Biochemist: How does a nanobody grip a face of β-strands where greasy side chains lie among polar ones that need hydrogen-bond partners? Our target is a DUF3889 domain-containing protein from Bacillaceae.

Target: MKKWWISLFASLVIIYGWNLEKVSFSSYSAQAAKTPDFTAAAKKEAVKVYPLSQVIMAKQIFEQTKKDQSLKQYHLTLAEGQRTIQVIVVIHYKTGTKKVHSVQVHEMK

Starting nanobody: DVQLQASGGGSVQAGGSLRLSCVASQNILSFFFMGWYRQVPGSQRERVALIFGSILDYAGSVEGRFTISRDNAKNSIYLQMNNLKPEDSAVYYCRAYRNDDYWGQGTQVTVSS

Co-folded model of the target and the binder:
């Protein structure tokens, strides 16, 4: 029920980086608890801040799991005309669910 | 080829202050961001403070007590830690990110009640 609300908010969530992680992860991830992939949510929120841009790269660069609240950090590269923008997207979410509490989008460098 | 040397840890009473330093072997303006993380034995590393461009980002548990800063001439970042609490006790790691992650070896902070 609570996980469904996050899915409704991220209904346009398409797990682009998911395929690469599935393939490379099959031998490693058996030893670690899986956490939700918010790559599509990170892309959606970044494009809201930079509406003339397209996401050309997205990867998770950090995760932190706590009892009640967790976070993930994503590096996105955006193309806007002939320039690129490097952004970090920080997603705070309820541990054990896909419920997003907040998203921060910041330009790096 | 990127080396980060963290220092400034130590033991202090609750309510005290410490200043951590991290010196990079490359120009710190070449990184997308730098920051401080901390780890208590048996737990995952957690975000403490990040600096990217002119933006500073703090974990809620340290906001108002900790200040991250940068000195480009010294190729360094700092973490000023005020009003320290026993729950701030951890190994503090410096991080620099430029498509790859670079981590320092850490410096121990111990806050006694």
């Amino acid at each position: 029920m609570k996980k469904w609300w996050i899915s409704l908010f991220a209904s346009l969530v398409i797990i682009y980086g998911w395929n690469l992680e599935k393939v490379s992860f099959s031998s490693y991830s058996a030893q670690a608890a899986k956490t939700p992939d918010f790559t599509a949510a990170a892309k959606k929120e970044a494009v809201k801040v930079y509406p003339l841009s397209q996401v050309i790269m997205a990867k998770q660069i950090f995760e932190q799991t706590k009892k009640d609240q967790s976070l993930k950090q994503y590096h996105l590269t955006l193309a806007e005309g002939q320039r690129t923008i490097q952004v970090i997207v920080v997603i705070h979410y309820k541990t054990g669910t896909k419920k997003v509490h907040s998203v921060q989008v910041h330009e790096m460098k | 080829d990127v080396q980060l040397q963290a220092s400034g840890g130590g033991s202090v009473q609750a309510g005290g202050s410490l200043r951590l330093s991290c010196v990079a072997s490359q120009n710190i303006l070449s990184f997308f961001f730098m920051g401080w993380y901390r780890q208590v034995p048996g737990s995952q590393r957690e975000r403490v403070a990040l600096i990217f461009g002119s933006i500073l980002d703090y974990a809620g548990s340290v906001e108002g007590r900790f200040t991250i800063s940068r000195d480009n001439a010294k190729n360094s970042i700092y973490l000023q830690m005020n009003n320290l609490k026993p729950e701030d006790s951890a190994v503090y790691y410096c991080r620099a990110y430029r498509n790859d992650d670079y981590w320092g070896q850490g410096t121990q902070v111990t806050v006694s009640s």

Structural biologist: Every structure and outcome here is computed, not measured. Numbering is sequential along each chain, not an antibody scheme, and residues are the binder's unless marked as the target's.

Biochemist: Trial 1 combines F32Y in CDR1 and F52Y in CDR2. Phe32 rests against target His75, Gln86, Met108 and Lys109; Phe52 against target Ile88, His106 and Met108. Which way does predicted affinity move?

Structural biologist: Downward. No reliable pose emerges, so contacts cannot explain it. The starting design remains the incumbent.

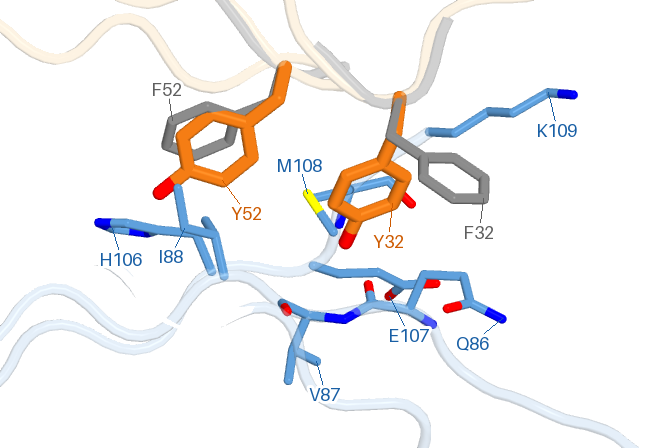
F32Y and F52Y overlaid on the earlier pose near target Gln86, His106 and Met108, with old side chains gray, new ones orange and target residues blue. Here and below, any dashes link polar atoms that lie close in one sampled model; the text goes by what most predictions agree on, which may be fewer bonds.

Biochemist: Trial 2 pairs F52Y with L50I, also in CDR2. Leu50 grazes target Gln73 and Ile88. Is this a weaker predicted binder?

Structural biologist: No, a much stronger one, and the new incumbent. Tyr52 keeps the ring's packing and hydrogen-bonds to target Gln73, which Ile50 only brushes. Framework Tyr37 loses its bond to that glutamine, and Phe32 leaves target Lys109. The added hydroxyl plausibly helps, though the substitutions arrive together.

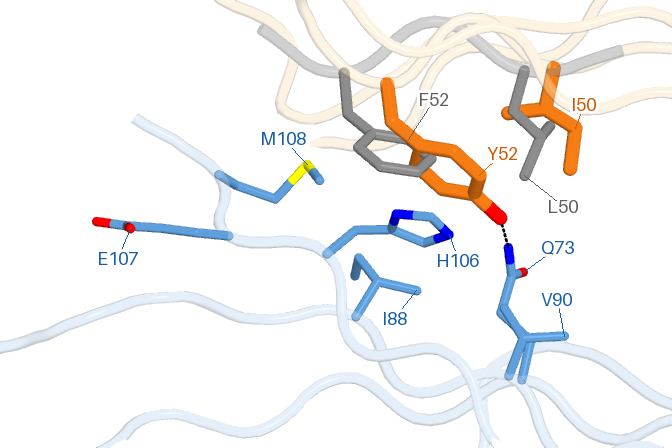
L50I and F52Y beside target Gln73, Ile88, His106 and Met108.

Biochemist: Trial 3 makes F32R and F33N. Phe32 touches target His75, Gln86 and Met108; Phe33 covers target Ile61, Gln73 and Ile88. Is modelled binding worse than the incumbent's?

Structural biologist: Yes, far worse, with no dependable pose. Polar replacements probably cover this partly hydrophobic patch poorly.

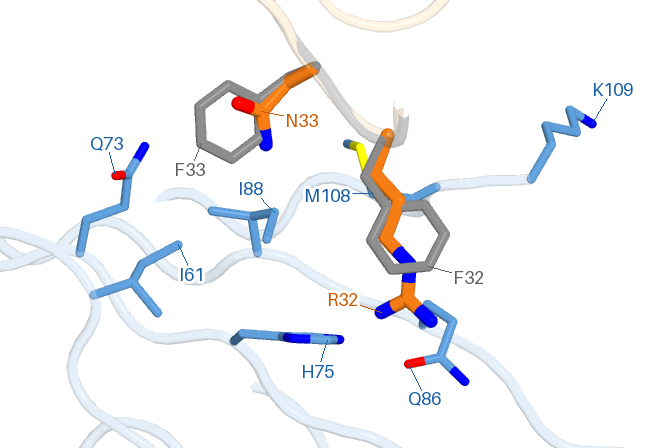
F32R and F33N overlaid on the earlier pose near target Ile61, His75 and Ile88.

Biochemist: Trial 4, F33W with Y52F, alters both rings contacting target Gln73. Is the prediction affinity-enhancing, affinity-reducing or affinity-neutral?

Structural biologist: Strongly affinity-reducing, and the placement is uncertain. Tryptophan may be too bulky, while phenylalanine lacks the bonding hydroxyl.

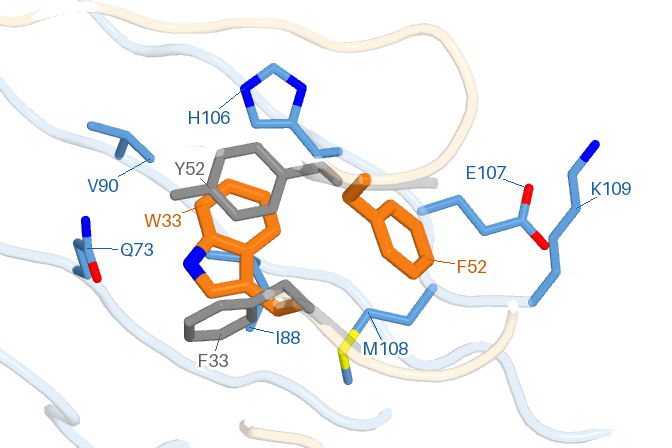
F33W and Y52F near target Gln73, Ile88 and His106.

Biochemist: Trial 5 changes the same rings with F33P and Y52F. Should we expect the target to be bound less tightly?

Structural biologist: Yes, much less tightly, without a trustworthy pose. Besides the missing hydroxyl, proline removes aromatic surface and may distort CDR1.

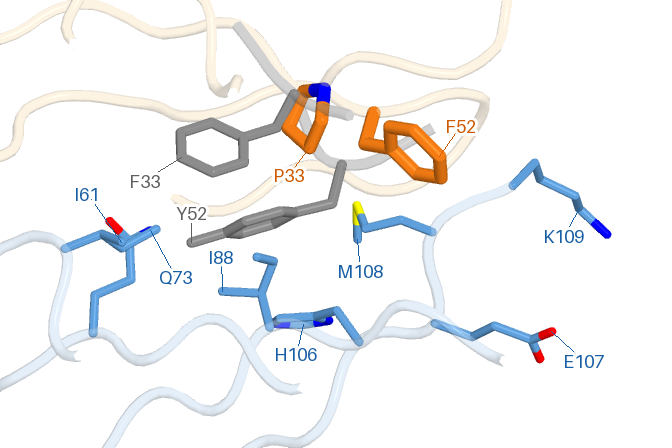
F33P and Y52F overlaid on the earlier pose near target Ile61, Gln73 and Ile88.

Biochemist: Trial 6 brings I50L and S54G. Ile50 skims target Gln73; Ser54 in CDR2 has no steady partner. Where does predicted affinity go?

Structural biologist: Downward. Leu50 grazes target Gln73 and Ile88, and Gly54 stays unengaged. Tyr37 replaces Tyr52 in bonding to that glutamine, and Arg47 leaves target Leu71. Perhaps branched Ile50 helps position Tyr52, though glycine's flexibility could also matter.

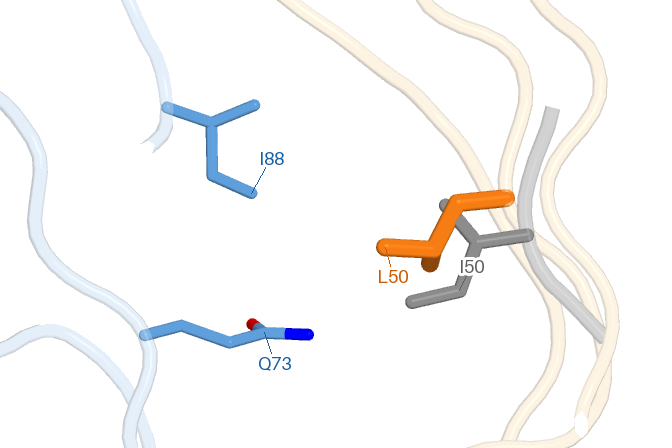
I50L beside target Gln73 and Ile88.

Biochemist: Trial 7 has Y52L and N99P. Tyr52 bonds to target Gln73, and the backbone of Asn99 in CDR3 to target Lys59. Is predicted binding weaker?

Structural biologist: Yes, much weaker. Leu52 retains the packing, but both bonds vanish, although Tyr37 regains its own. Pro99, lacking a backbone NH, only brushes target Lys59 and His75. Packing alone seems insufficient.

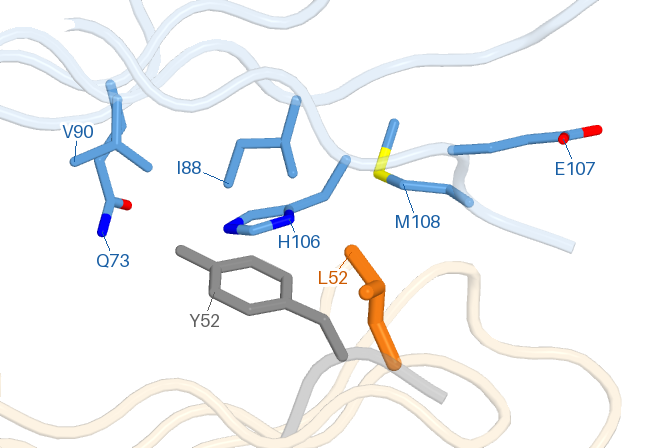
Y52L among target Gln73, Ile88, His106 and Met108.

Biochemist: Trial 8 tries I50D and D101Y. Ile50 lightly touches target Gln73, as Asp101 in CDR3 does target Ile61. Is this predicted to bind worse than the incumbent?

Structural biologist: Yes, far worse. Yet Asp50 hydrogen-bonds to target Gln73, while Tyr101 lies against target Ile61 and bonds to its backbone. These gains don't explain the loss; burying aspartate's charge might.

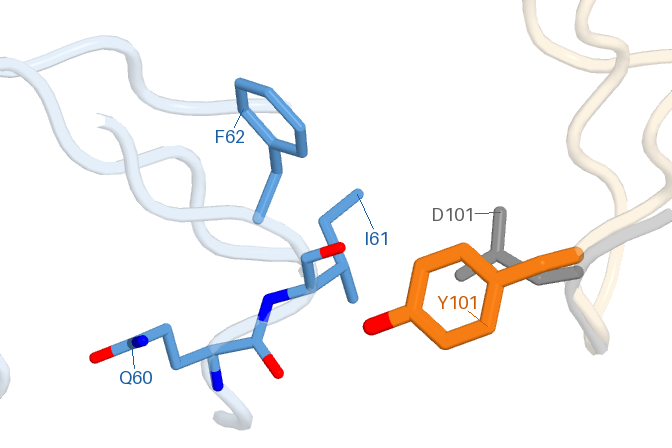
D101Y beside target Gln60, Ile61 and Phe62.

Biochemist: Trial 9 joins L29S and F32Y in CDR1. Leu29 makes no lasting contact; Phe32 meets target His75, Gln86 and Met108. How would you categorise the predicted effect?

Structural biologist: Affinity-enhancing, so both substitutions carry forward. Tyr32 keeps the same partners and Ser29 gains none, leaving the cause unclear. Serine may simply suit solvent better than leucine.

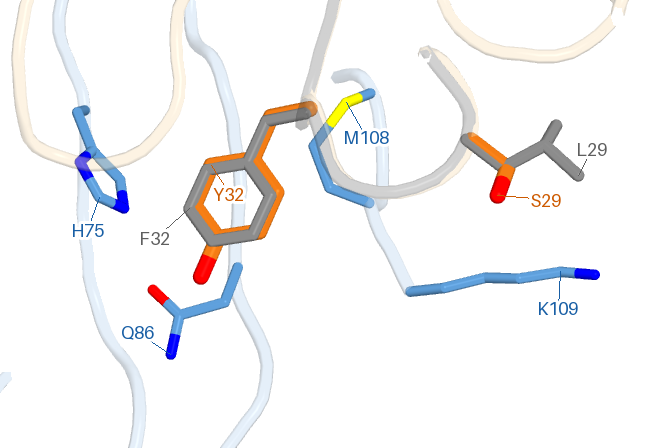
L29S and F32Y with target His75, Gln86 and Met108.

Biochemist: Trial 10 uses Y52L and Y97L. Tyr52 bonds to target Gln73; Tyr97 in CDR3 contacts target Ile61 and His75, hydrogen-bonding to the latter. Is a looser hold expected?

Structural biologist: Yes, much looser. The pose changes, putting Leu52 against target His75, Gln86, Ile88 and Met108, and Leu97 against target Ile88, His106 and Met108. The tyrosines probably help set the orientation.

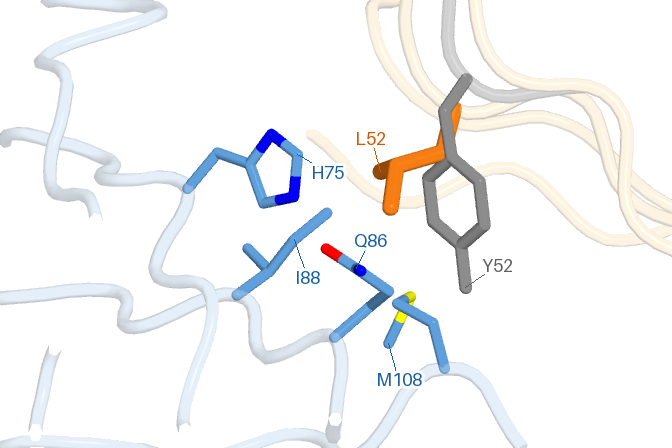
Y52L near target His75, Gln86, Ile88 and Met108, with the old binder overlaid on the new pose.

Biochemist: Trial 11, Y52Q with N99T, replaces partners of target Gln73 and Lys59. Which direction does computed affinity take?

Structural biologist: Sharply downward. In an altered pose, Gln52 bonds to target Gln73 without the ring's packing, and Thr99 trades target Lys59 for His75. That hydrogen bond alone appears inadequate.

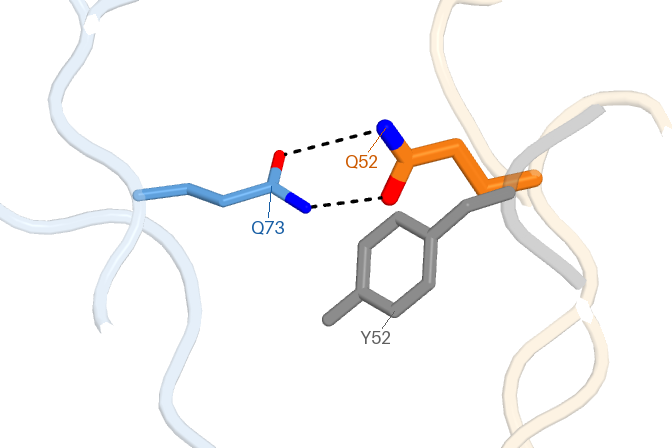
Y52Q beside target Gln73, with the old binder overlaid on the new pose.

Biochemist: Trial 12 makes I55V and Y97F. Ile55 in CDR2 skims target His106; Tyr97 bonds to target His75. Does the modelled binder fall behind the incumbent?

Structural biologist: Yes, far behind. The binder repositions, with Phe97 against target Ile88 and His106, and Val55 without steady contact. Losing the hydroxyl may release an anchor, though neither substitution is isolated.

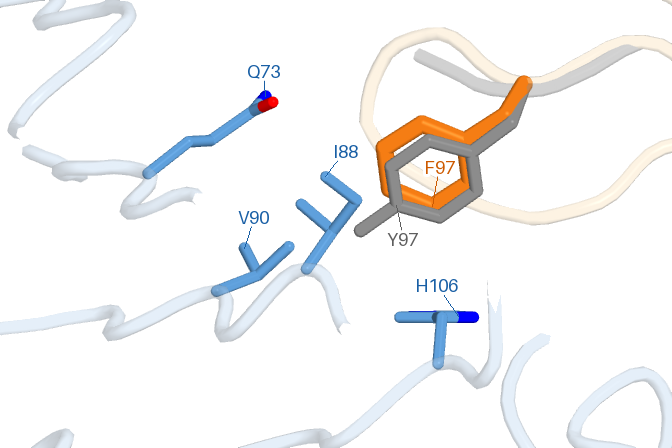
Y97F near target Ile88 and His106, with the old binder overlaid on the new pose.

Biochemist: Trial 13 combines Y32F and Y52L. Both tyrosines touch target Met108, and Tyr52 also target Gln73, Ile88 and His106. Which category does the prediction fall into?

Structural biologist: Strongly affinity-reducing. Phe32 keeps its neighbours, but Leu52 retains only target His106. Phe33 shifts from target Gln73 to Met108, and Tyr37 bonds to the glutamine again. Leucine probably underfills the tyrosine's place.

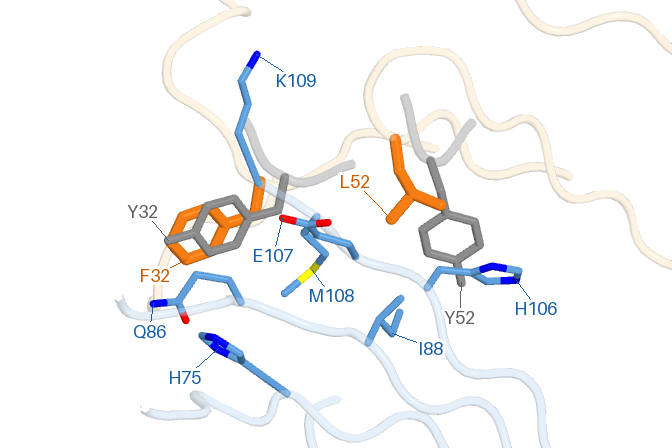
Y32F and Y52L near target His75, Ile88, His106 and Met108.

Biochemist: Trial 14 introduces R95D and N99D in CDR3. Arg95 hydrogen-bonds to target Gln73 and the backbone of target Ile61; Asn99 engages target Lys59. Will the target be held less tightly?

Structural biologist: Yes, far less tightly by prediction, with no convincing pose. Aspartate lacks arginine's reach and hydrogen-bond donors, which may contribute.

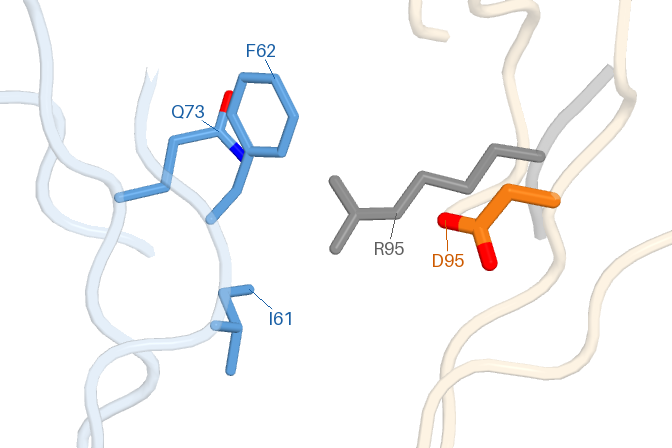
R95D near target Ile61, Phe62 and Gln73.

Biochemist: Trial 15, F33Y with Y52R, changes two rings touching target Gln73 and Ile88. Does that weaken predicted binding?

Structural biologist: Yes, greatly, and no pose is secure. An extra hydroxyl and a charge may sit badly against this hydrophobic surface.

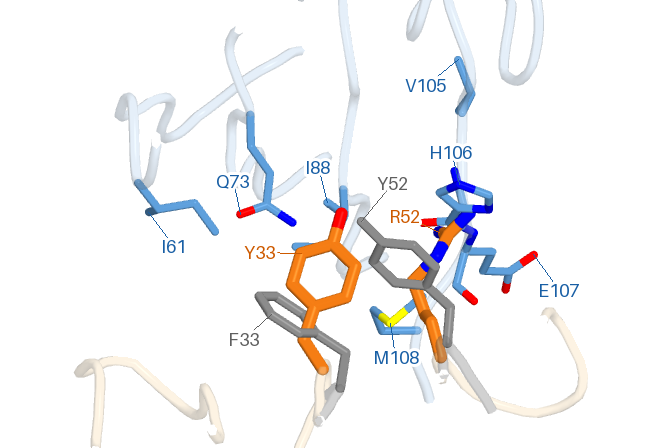
F33Y and Y52R overlaid on the earlier pose near target Ile61, Gln73 and Ile88.

Biochemist: Trial 16 applies Y52F and N99D to partners of target Gln73 and Lys59. Is computed binding worse than the incumbent's?

Structural biologist: Yes, far worse. Asp99 keeps the backbone bond, but Phe52 loses target Gln73 and Met108. Phe33 moves from that glutamine to the methionine, and Ile55 settles against target His106. The missing hydroxyl is a likely cause, though the new charge may contribute.

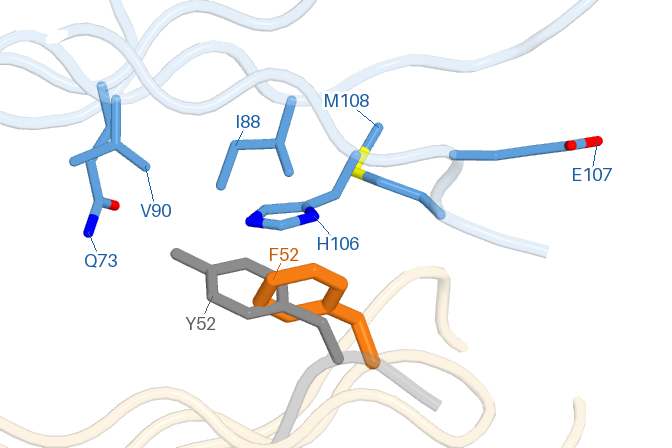
Y52F near target Gln73, Ile88, His106 and Met108.

Biochemist: Which design comes out best overall?

Structural biologist: That of trial 9, carrying L29S, F32Y, L50I and F52Y, with far better predicted binding than the start: DVQLQASGGGSVQAGGSLRLSCVASQNISSFYFMGWYRQVPGSQRERVAIIYGSILDYAGSVEGRFTISRDNAKNSIYLQMNNLKPEDSAVYYCRAYRNDDYWGQGTQVTVSS

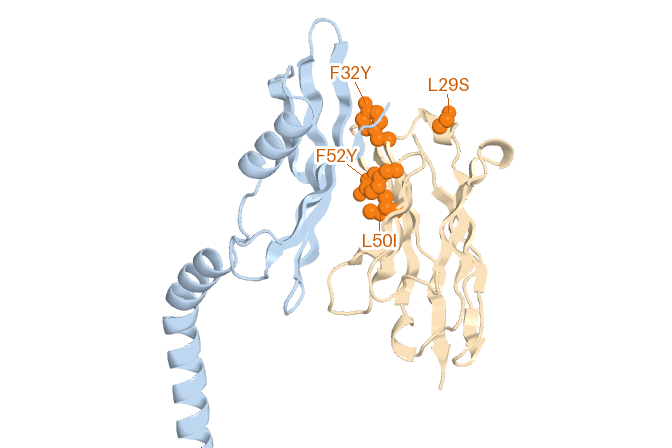
The final complex, with the target pale blue, the binder pale orange and the substituted side chains as orange spheres.

Biochemist: So what does this target want from a binder?

Structural biologist: The predictions favor aromatic packing combined with well-placed hydrogen bonds. Tyr52 covers target Ile88, His106 and Met108 while bonding to target Gln73, and Tyr97 both packs and bonds at target His75. Phe33 covers target Ile61 and Ile88, with a ring at position 32 alongside and isoleucine preferred at 50. Arg95 supplies long-reaching donors, and Asn99's backbone engages target Lys59. Framework Tyr37, Gln44, Glu46 and Arg47, never varied here, complete the interface, including a salt bridge from Glu46 to target Lys66.

Because substitutions come in pairs, individual preferences remain inferences. Still, the predictions argue against removing those rings, stripping the hydroxyl from Tyr52 or Tyr97, enlarging Phe33, or placing aspartate at binder positions 50 or 95.